# Lab notebook: a nanobody against an Imm8 family immunity protein

## The surface under the binder

The nanobody covers a mixed patch of its target, an Imm8 family immunity protein from Gammaproteobacteria: part of a helix, a strand, and the loop between them. The middle of the patch is greasy and its rim carries charge. Everything here, the shapes and the rankings alike, comes out of computation, and no binding has been measured.

Target sequence: RYITRKVRLKPEVKSYDCIDYDPIDTYKFDDPDDVDFWINFTIGPVDFDGGDNFQVRVATFSNIGRNESPRHCILIDKFSFSQVISKVSEFLSKCEGRDWEEVSIKLSEFMCWEFQDYKPYREE

Starting nanobody: QVQLQESGGGLVQAGGSLRLSCAASGSVSGDDYMGWYRQAPGKQREFVAISYEPNMYYAGSVKGRFTISRDNAKNTVYLQMNSLEPEDTAVYYCNVFTPTSGYWGQGTQVTVSA

Backbone model:
């Protein structure tokens, strides 16, 4: 008797960067209680090289505007890179799938996927 | 979709107390942020308090005077405001943040007279 289990792709962070605060993992903020910026995460399947880029906003509660949505935003009271990574890991744990397209669609609920709403490319 | 209804605002003398309530309709889980922001005339909206269970977070200007609490059975968040000062005068907005969406009430006026 054989029990066949479908292979599930699991996402993992391959790398990260932040244009505004480099290197983001060791950057010392003057006011960690008042941040609002974007971090890029390269996320791909476990055991495969590479991945897609996903961007997430990190903002303290004071920086959400009256008419803004927190979509693709990690809300925190004080900036902590370890706290951000922990939250990203939590997102990833909810995003397993049968193929990368399914995983990427799930990830795009939490982060801005570089291929979100794919359309003919326009250089900007 | 989440709809929010604030109540409890009004006029109070300095040193007094008010309790704001905000009832949420729709799906709100304990993993969602529920809270309060305020906006005084001519100022930007500012954070007041947020409940993200089991934690509560407060702006420095209200810590020790305001207490946020939450009744998940009623989908309701409360803001107990004690030792009110004229500088607390503002429209107070209830809000809910889910992982993908933000929802805001229409606001309730709080006026603190000297």
């Amino acid at each position: 008797r054989y029990i066949t289990r479908k292979v599930r792709l699991k996402p993992e962070v391959k790398s990260y960067d932040c244009i505004d605060y480099d290197p983001i993992d060791t950057y010392k903020f003057d006011d960690p209680d008042d941040v609002d910026f974007w971090i890029n995460f390269t996320i791909g399947p476990v055991d495969f090289d590479g991945g897609d880029n996903f961007q997430v906003r990190v903002a303290t509660f004071s920086n959400i505007g009256r008419n803004e949505s927190p979509r693709h935003c990690i809300l925190i009271d004080k900036f902590s890179f370890s706290q951000v990574i922990s939250k990203v890991s939590e997102f990833l744990s909810k995003c397993e799938g049968r193929d990368w397209e399914e995983v990427s669609i799930k990830l795009s609920e939490f982060m801005c996927w570089e291929f979100q709403d794919y359309k003919p490319y326009r250089e900007e | 979709q989440v709809q929010l209804q604030e109540s409890g605002g009004g006029l109070v003398q300095a040193g007094g107390s008010l309790r704001l309530s905000c009832a949420a309709s729709g799906s709100v889980s304990g993993d969602d942020y529920m809270g309060w922001y305020r906006q005084a005339p001519g100022k930007q909206r500012e954070f007041v308090a947020i409940s993200y269970e089991p934690n509560m977070y407060y702006a420095g200007s209200v810590k020790g005077r305001f207490t946020i609490s939450r009744d998940n059975a009623k989908n309701t968040v409360y803001l107990q405001m004690n030792s009110l000062e004229p500088e607390d005068t503002a429209v107070y907005y209830c809000n809910v943040f889910t992982p993908t969406s933000g929802y805001w009430g229409q606001g309730t006026q709080v006026t603190v007279s000297a």

Numbering runs straight along each chain as shown, not by an antibody scheme.

On the target, Phe61 is the helix's main contact, Leu75 lies on the strand, and Ile64, Arg66 and Pro70 belong to the loop. In the starting model, binder Tyr33 (first binding loop), Ile50 and Tyr57 (second loop) and Phe47 (framework) all lean on target Phe61. Binder Phe97, in the third loop, covers target Ile64, Pro70 and Leu75. Around them, the side chains of binder Tyr37 and Trp104 hydrogen-bond to the backbone of target Phe61 and Arg66, and binder Tyr52 hydrogen-bonds to target Lys87.

Each step below is compared with the incumbent, the best design so far.

## The third loop and the Phe61 patch

Step 1 is S101E. Binder Ser101, in the third loop, only grazes target Ser69 and Pro70. Swapped into the incumbent, the change is predicted to boost binding, and S101E is carried forward. Glu101 still only grazes target Pro70, so contacts explain little. Its negative charge may suit a loop that carries Arg66 and Arg71, though no direct pairing is modelled.

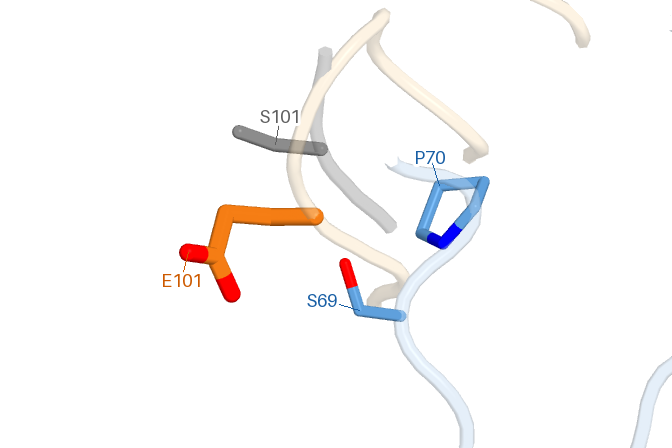
S101E on the binder, with the old side chain in gray, the new one in orange, and target Ser69 and Pro70 in blue. Each close-up shows one of several predicted models, with close polar atoms joined by dashes; some don't hold up in repeat predictions, and the text doesn't count them.

Step 2 is I50L. Binder Ile50, in the second loop, rests against target Phe61. The predicted classification for this mutant is affinity-reducing, and the incumbent stays. Leu50 still meets target Phe61, while the hydrogen bond to target Lys87 passes from binder Tyr52 to binder Tyr33. Leucine is as greasy as isoleucine, so its different shape is the likelier cause.

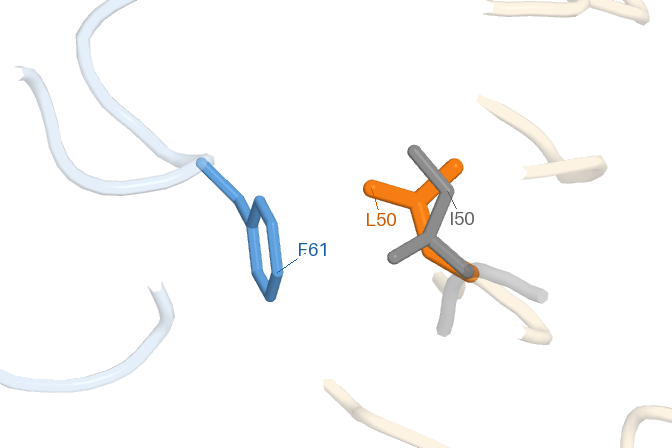
I50L on the binder, beside target Phe61.

Step 3 is F97I. Binder Phe97 sits against target Ile64, Pro70 and Leu75. Swapping it in is expected to leave an equally good binder, near enough, and the incumbent stays. Ile97 keeps all three neighbors, although the backbone of binder Thr100 gives up a hydrogen bond to target Ser69. One apolar side chain probably stands in for another here.

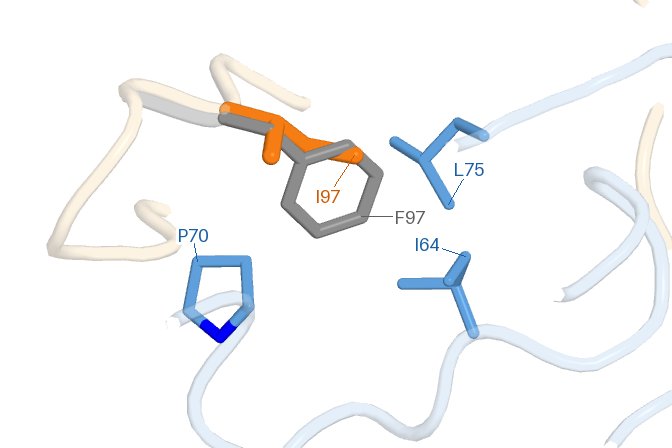
F97I on the binder, with target Ile64, Pro70 and Leu75.

## Position 33 and the outer flank

Step 4 is Y33R. Binder Tyr33 lies on target Phe61 and Leu75, and its side chain hydrogen-bonds to the backbone of Leu75. Carrying the replacement, the binder is predicted to attach far less firmly, and the incumbent stays. The model does not settle where Arg33 goes. A positive charge is probably a poor match for two greasy target residues.

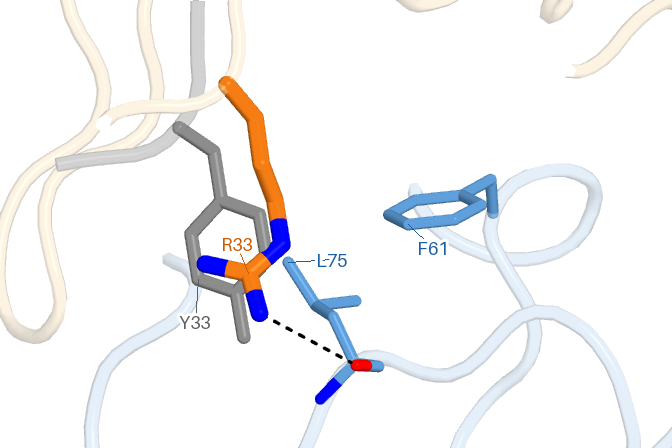
Y33R on the binder, with target Phe61 and Leu75.

Step 5 is V28I/P99L. Binder Val28, in the first loop, has no steady contact with the target, and binder Pro99, in the third, brushes target Pro70, Arg71 and His72. In the incumbent, the pair is predicted to leave binding about unaltered, so it is not adopted. Ile28 remains without a steady contact, while Leu99 turns to target Phe91 and Phe110. The new greasy contact brings no predicted gain, and the contacts do not say why.

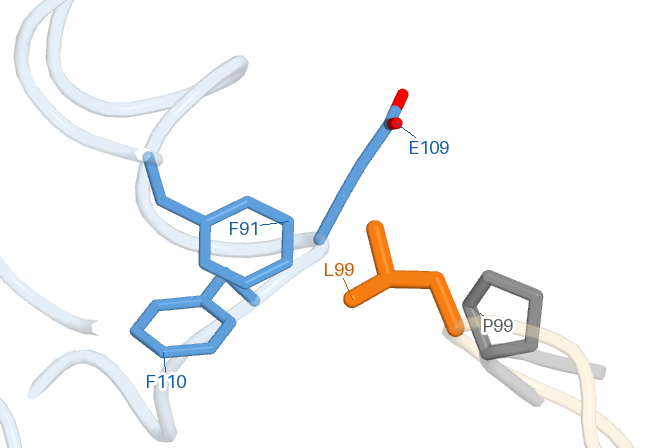
P99L on the binder, with target Phe91, Glu109 and Phe110.

Step 6 is F97I/T100F. Binder Phe97 has the contacts described in step 3; the backbone of binder Thr100 hydrogen-bonds to target Ser69, and its side chain rests on target Arg71. The predicted label for the double mutant is affinity-reducing, and the incumbent stays. Ile97 now touches only target Pro70 and Leu75, and Phe100 lies against target Glu109. Since F97I alone came out about even against this same incumbent, the drop points to T100F, perhaps because a greasy ring gains little beside a charged glutamate.

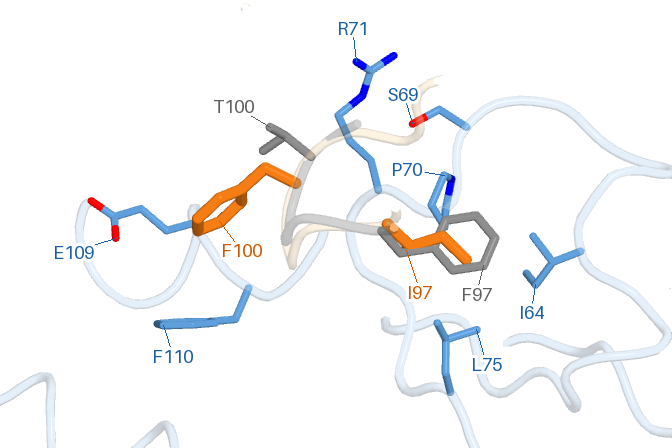
F97I/T100F on the binder, with target Ile64, Ser69, Pro70, Arg71, Leu75, Glu109 and Phe110.

## Position 57 and the polar rim

Step 7 is Y57W. Binder Tyr57, in the second loop, nestles against target Phe61 and Asp77. The swap is expected to leave a weaker binder of the target, and the incumbent stays. Trp57 has no settled position in the model, so the contacts cannot explain the result. Its greater bulk may be hard to fit.

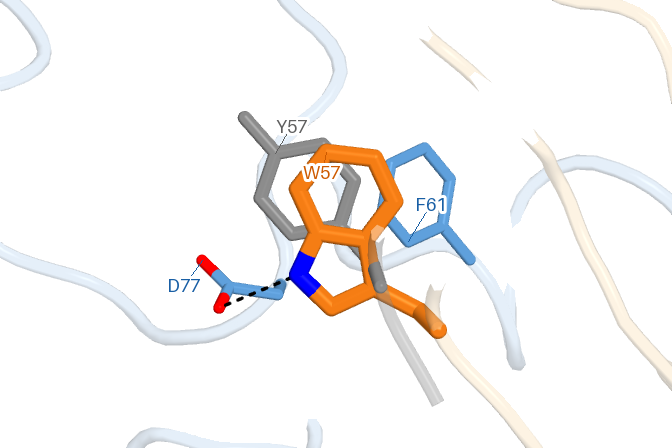
Y57W on the binder, with target Phe61 and Asp77.

Step 8 is Y52N/G102Q. The side chain of binder Tyr52 hydrogen-bonds to target Lys87, and binder Gly102, in the third loop, grazes target Pro70. Carrying both replacements, the binder is predicted to attach more firmly, and both are carried forward. Asn52 has no steady contact. Gln102 covers target Pro70, and its side chain hydrogen-bonds to the backbone of target Glu68. Two hydrogen bonds disappear, from the backbone of binder Thr100 to target Ser69 and from the side chain of binder Trp104 to the backbone of target Arg66. The polar reach of Gln102 is a plausible source of the gain, but the two edits are never separated.

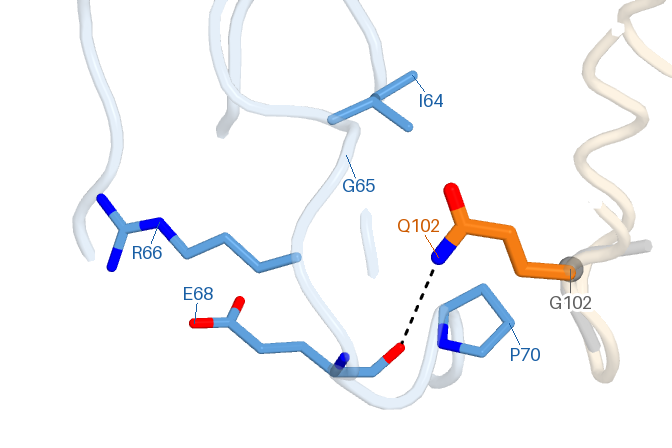
G102Q on the binder, with target Ile64, Gly65, Arg66, Glu68 and Pro70.

Step 9 is Y57R/P99F. Binder Tyr57 still touches target Phe61 and Asp77, and binder Pro99 still brushes target Pro70, Arg71 and His72. Swapped into the incumbent, the pair is predicted to impair binding severely, and the incumbent stays. Neither new side chain has a dependable position. Arg57 could in principle attract target Asp77, but it also puts a charge beside greasy Phe61; how the blame divides is unknown.

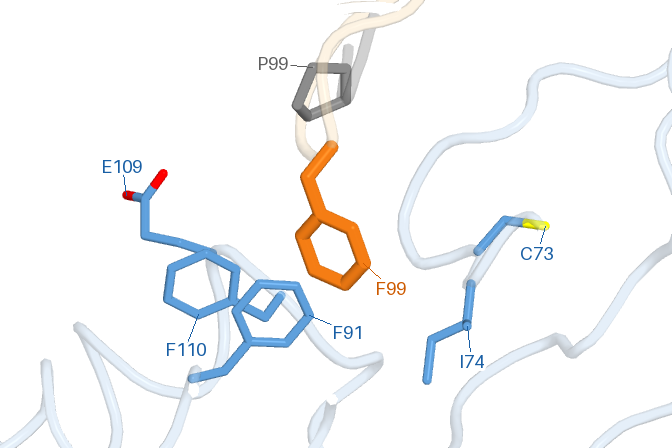
P99F on the binder, with target Cys73, Ile74, Phe91, Glu109 and Phe110.

## Between Pro70 and Leu75

Step 10 is F97V. In the incumbent, binder Phe97 covers target Ile64, Pro70, Cys73 and Leu75. The predicted classification is affinity-enhancing, and F97V is carried forward. Val97 itself keeps only target Pro70, but binder Gln102 now reaches target Ile64, and the side chain of binder Trp104 regains its hydrogen bond to the backbone of target Arg66. A smaller side chain may leave room for these neighbors.

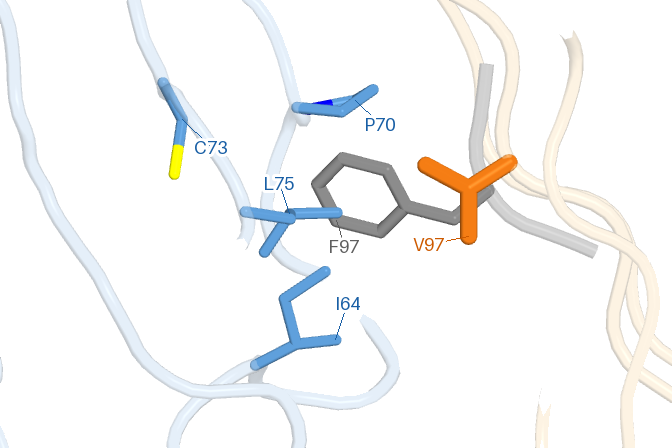
F97V on the binder, with target Ile64, Pro70, Cys73 and Leu75.

Step 11 is Y57N, with binder Tyr57 again on target Phe61 and Asp77. Swapping it in is expected to leave a far weaker binder, and the incumbent stays. Asn57 still touches both target residues, so the list of contacts misses the problem. Losing the aromatic ring beside target Phe61 is a likely cause.

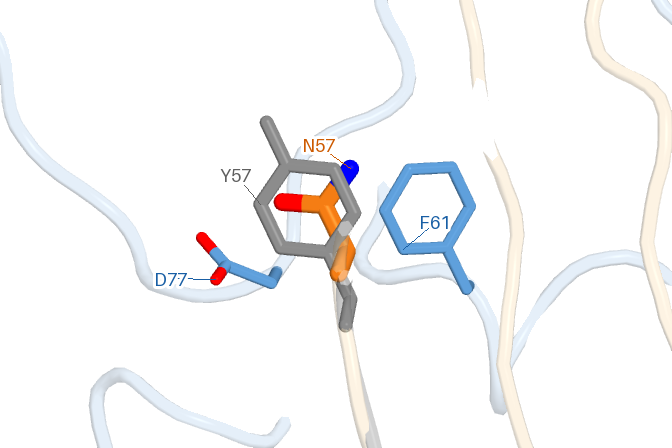
Y57N on the binder, with target Phe61 and Asp77.

Step 12 is I50V/V97I. Binder Ile50 rests on target Phe61, and binder Val97 on target Pro70. Carrying both, the binder is predicted to attach with about equal firmness, and the incumbent stays. Val50 holds on to target Phe61, and Ile97 adds target Leu75 to Pro70. Both swaps trade one branched, greasy side chain for another, which may be why little changes.

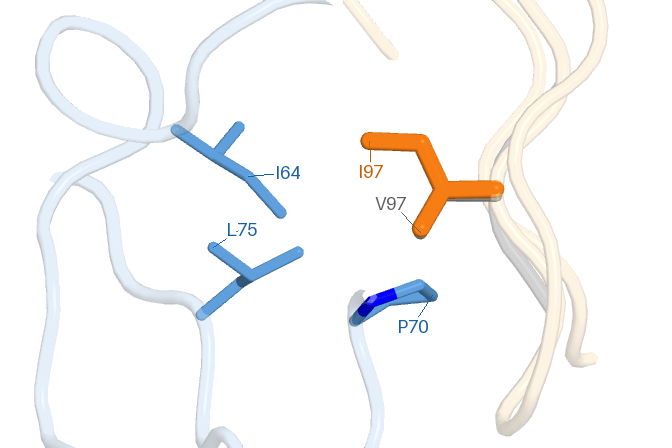
V97I on the binder, with target Ile64, Pro70 and Leu75.

Step 13 is Y57A/T98V. Binder Tyr57 lies on target Phe61 and Asp77, while binder Thr98, in the third loop, skims target Pro70. In the incumbent, this pair is predicted to impair binding, and it is not adopted. Every one of those contacts persists in the model. Ala57 is small and has no ring, which may weaken its hold on target Phe61, though T98V cannot be ruled out as a contributor.

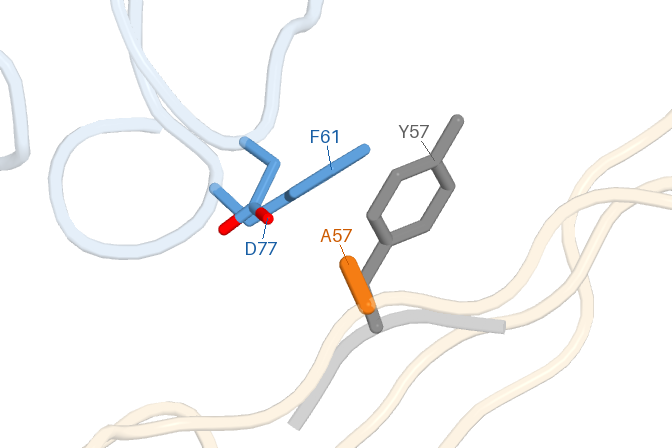
Y57A on the binder, with target Phe61 and Asp77.

Step 14 is V97F/E101V. Binder Val97 sits on target Pro70, and binder Glu101 grazes the same residue. The double mutant is predicted to be strongly affinity-reducing, and the incumbent stays. Phe97 reaches target Pro70, Cys73 and Leu75, and binder Pro99 gains target Phe110, but binder Gln102 loses target Ile64. The bulk of Phe97 may crowd Gln102, and the negative charge at 101 is gone as well; the step does not separate the two.

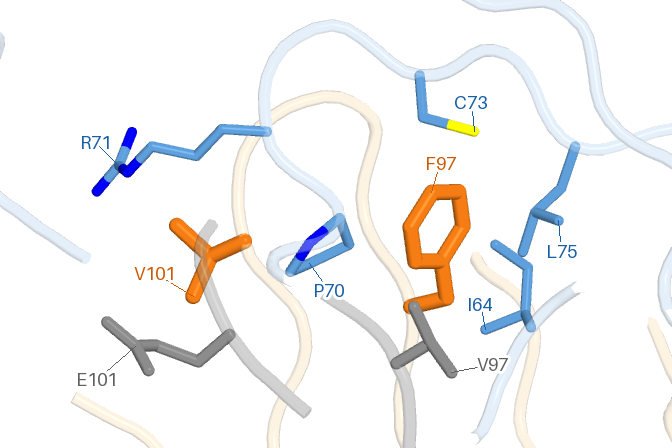
V97F/E101V on the binder, with target Ile64, Pro70, Arg71, Cys73 and Leu75.

## Positions 33 and 97, with 57 alongside

Step 15 is Y33F/V97I. Binder Tyr33 covers target Phe61 and Leu75 and hydrogen-bonds through its side chain to the backbone of Leu75; binder Val97 sits on target Pro70. The swap is expected to leave a stronger binder, and both replacements are carried forward. Phe33 keeps its two greasy neighbors without the hydrogen bond, and Ile97 touches target Leu75 as well as Pro70. A fully apolar ring may suit this spot, but the pair shares the credit.

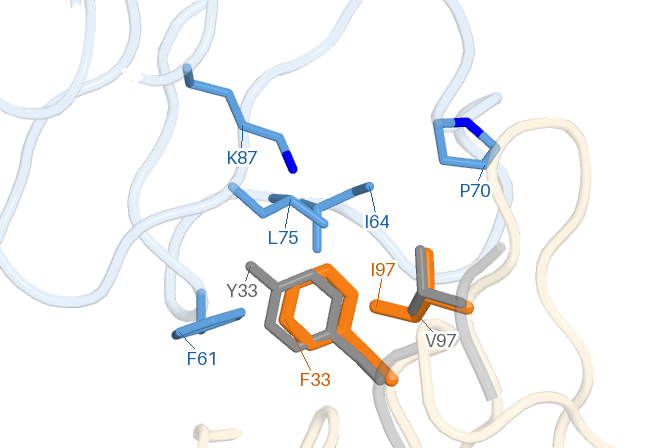
Y33F/V97I on the binder, with target Phe61, Ile64, Pro70, Leu75 and Lys87.

Step 16 is F33V/Y57F. Binder Phe33 lies on target Phe61 and Leu75, and binder Tyr57 on target Phe61 and Asp77. Carrying the pair, the binder is predicted to attach far less firmly, and the incumbent stays. Val33 just grazes target Phe61, while Phe57 keeps both contacts. The smaller, ringless side chain at 33 is a likely weakness, but the lost hydroxyl at 57 may also count.

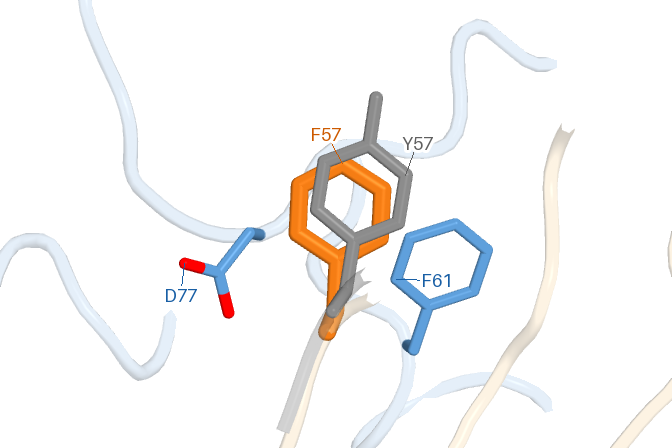
Y57F on the binder, with target Phe61 and Asp77.

Step 17 is F33H/I97T. Binder Phe33 covers target Phe61 and Leu75, and binder Ile97 covers target Pro70 and Leu75. In the incumbent, the pair is predicted to impair binding badly, and it is not adopted. His33 keeps both neighbors, Thr97 keeps only target Pro70, and binder Gln102 loses target Ile64. Both replacements are more polar than what they displace, probably a poor trade on a greasy surface.

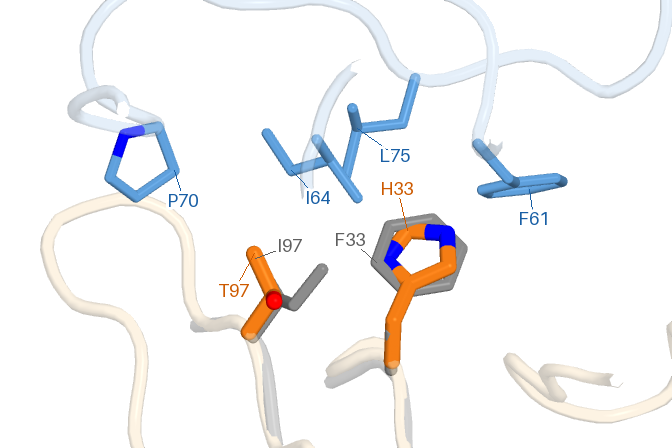
F33H/I97T on the binder, with target Phe61, Ile64, Pro70 and Leu75.

Step 18 is I97P, at the residue that bridges target Pro70 and Leu75. The predicted classification is affinity-reducing, by a large margin, and the incumbent stays. Pro97 touches target Leu75 alone. The lost contact with target Pro70, which every earlier side chain at this position keeps, is the likely cost.

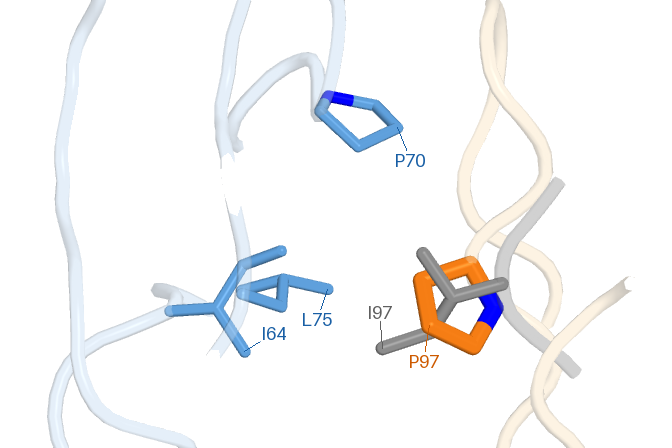
I97P on the binder, with target Ile64, Pro70 and Leu75.

Step 19 is F33W/Y57W. Binder Phe33 again covers target Phe61 and Leu75, and binder Tyr57 covers target Phe61 and Asp77. Swapping both in is expected to leave a far weaker binder, and the incumbent stays. Trp33 loses target Leu75, while Trp57 keeps both its neighbors. Two larger rings side by side on target Phe61 may simply be too much bulk.

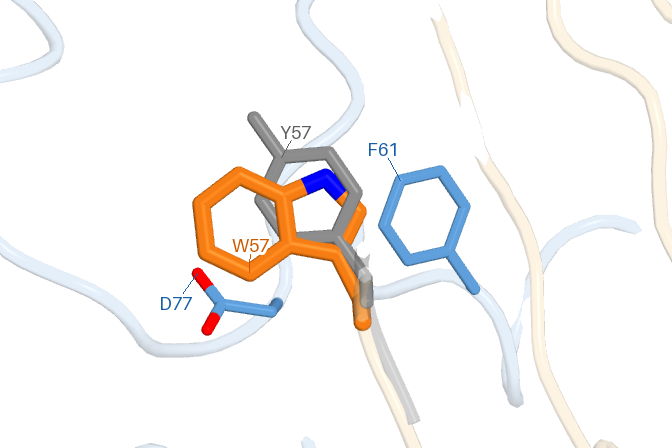
Y57W on the binder, with target Phe61 and Asp77.

## The assembled interface

The best design is therefore the one from step 15. It carries Y33F, Y52N, F97I, S101E and G102Q relative to the start, and is predicted to bind far better than the starting nanobody.

Final nanobody: QVQLQESGGGLVQAGGSLRLSCAASGSVSGDDFMGWYRQAPGKQREFVAISNEPNMYYAGSVKGRFTISRDNAKNTVYLQMNSLEPEDTAVYYCNVITPTEQYWGQGTQVTVSA

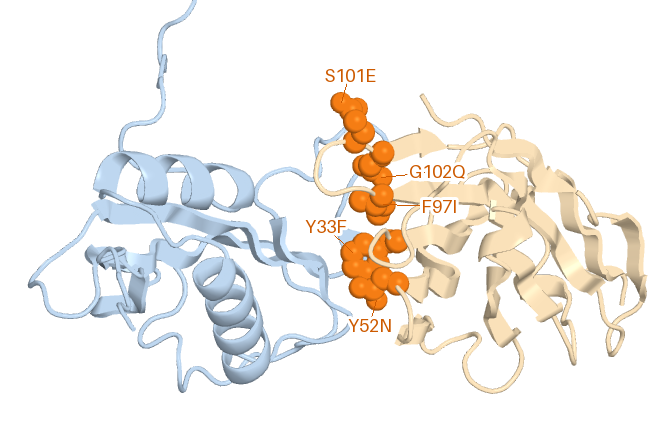
The whole final complex, with the target in pale blue, the binder in pale orange, and the side chains that differ from the start as orange spheres.

## What this surface wants from a binder

The predictions favor a greasy center built on target Phe61, Pro70 and Leu75. At position 33 they favor an aromatic, apolar side chain: arginine alone does great harm, and valine, histidine and tryptophan all fall in paired steps. Phenylalanine is the best found, though it arrived together with V97I.

Position 57 favors tyrosine. Tryptophan and asparagine each lose ground alone, and arginine, alanine and phenylalanine do so in pairs, often with the contacts intact. Touching target Phe61 and Asp77 is evidently not enough.

Position 97 favors a compact, branched, greasy residue, valine or isoleucine. Phenylalanine matches isoleucine early on but falls behind valine once Gln102 is present. Proline is best avoided, and threonine looks doubtful. Position 50 favors isoleucine; valine seems tolerable, leucine less so.

Along the target's loop, the predictions favor glutamate at 101 and a polar glutamine at 102, which in the final model hydrogen-bonds to the backbone of target Gly65 and Glu68. The benefit of Gln102 remains tied to Y52N. A large aromatic at position 100 is better avoided. Binder Tyr37, Phe47 and Trp104 also support the final interface and were never varied, so keeping them is the cautious choice. Binder Arg45 sits close to target Arg66, a pairing of like charges that remains untested.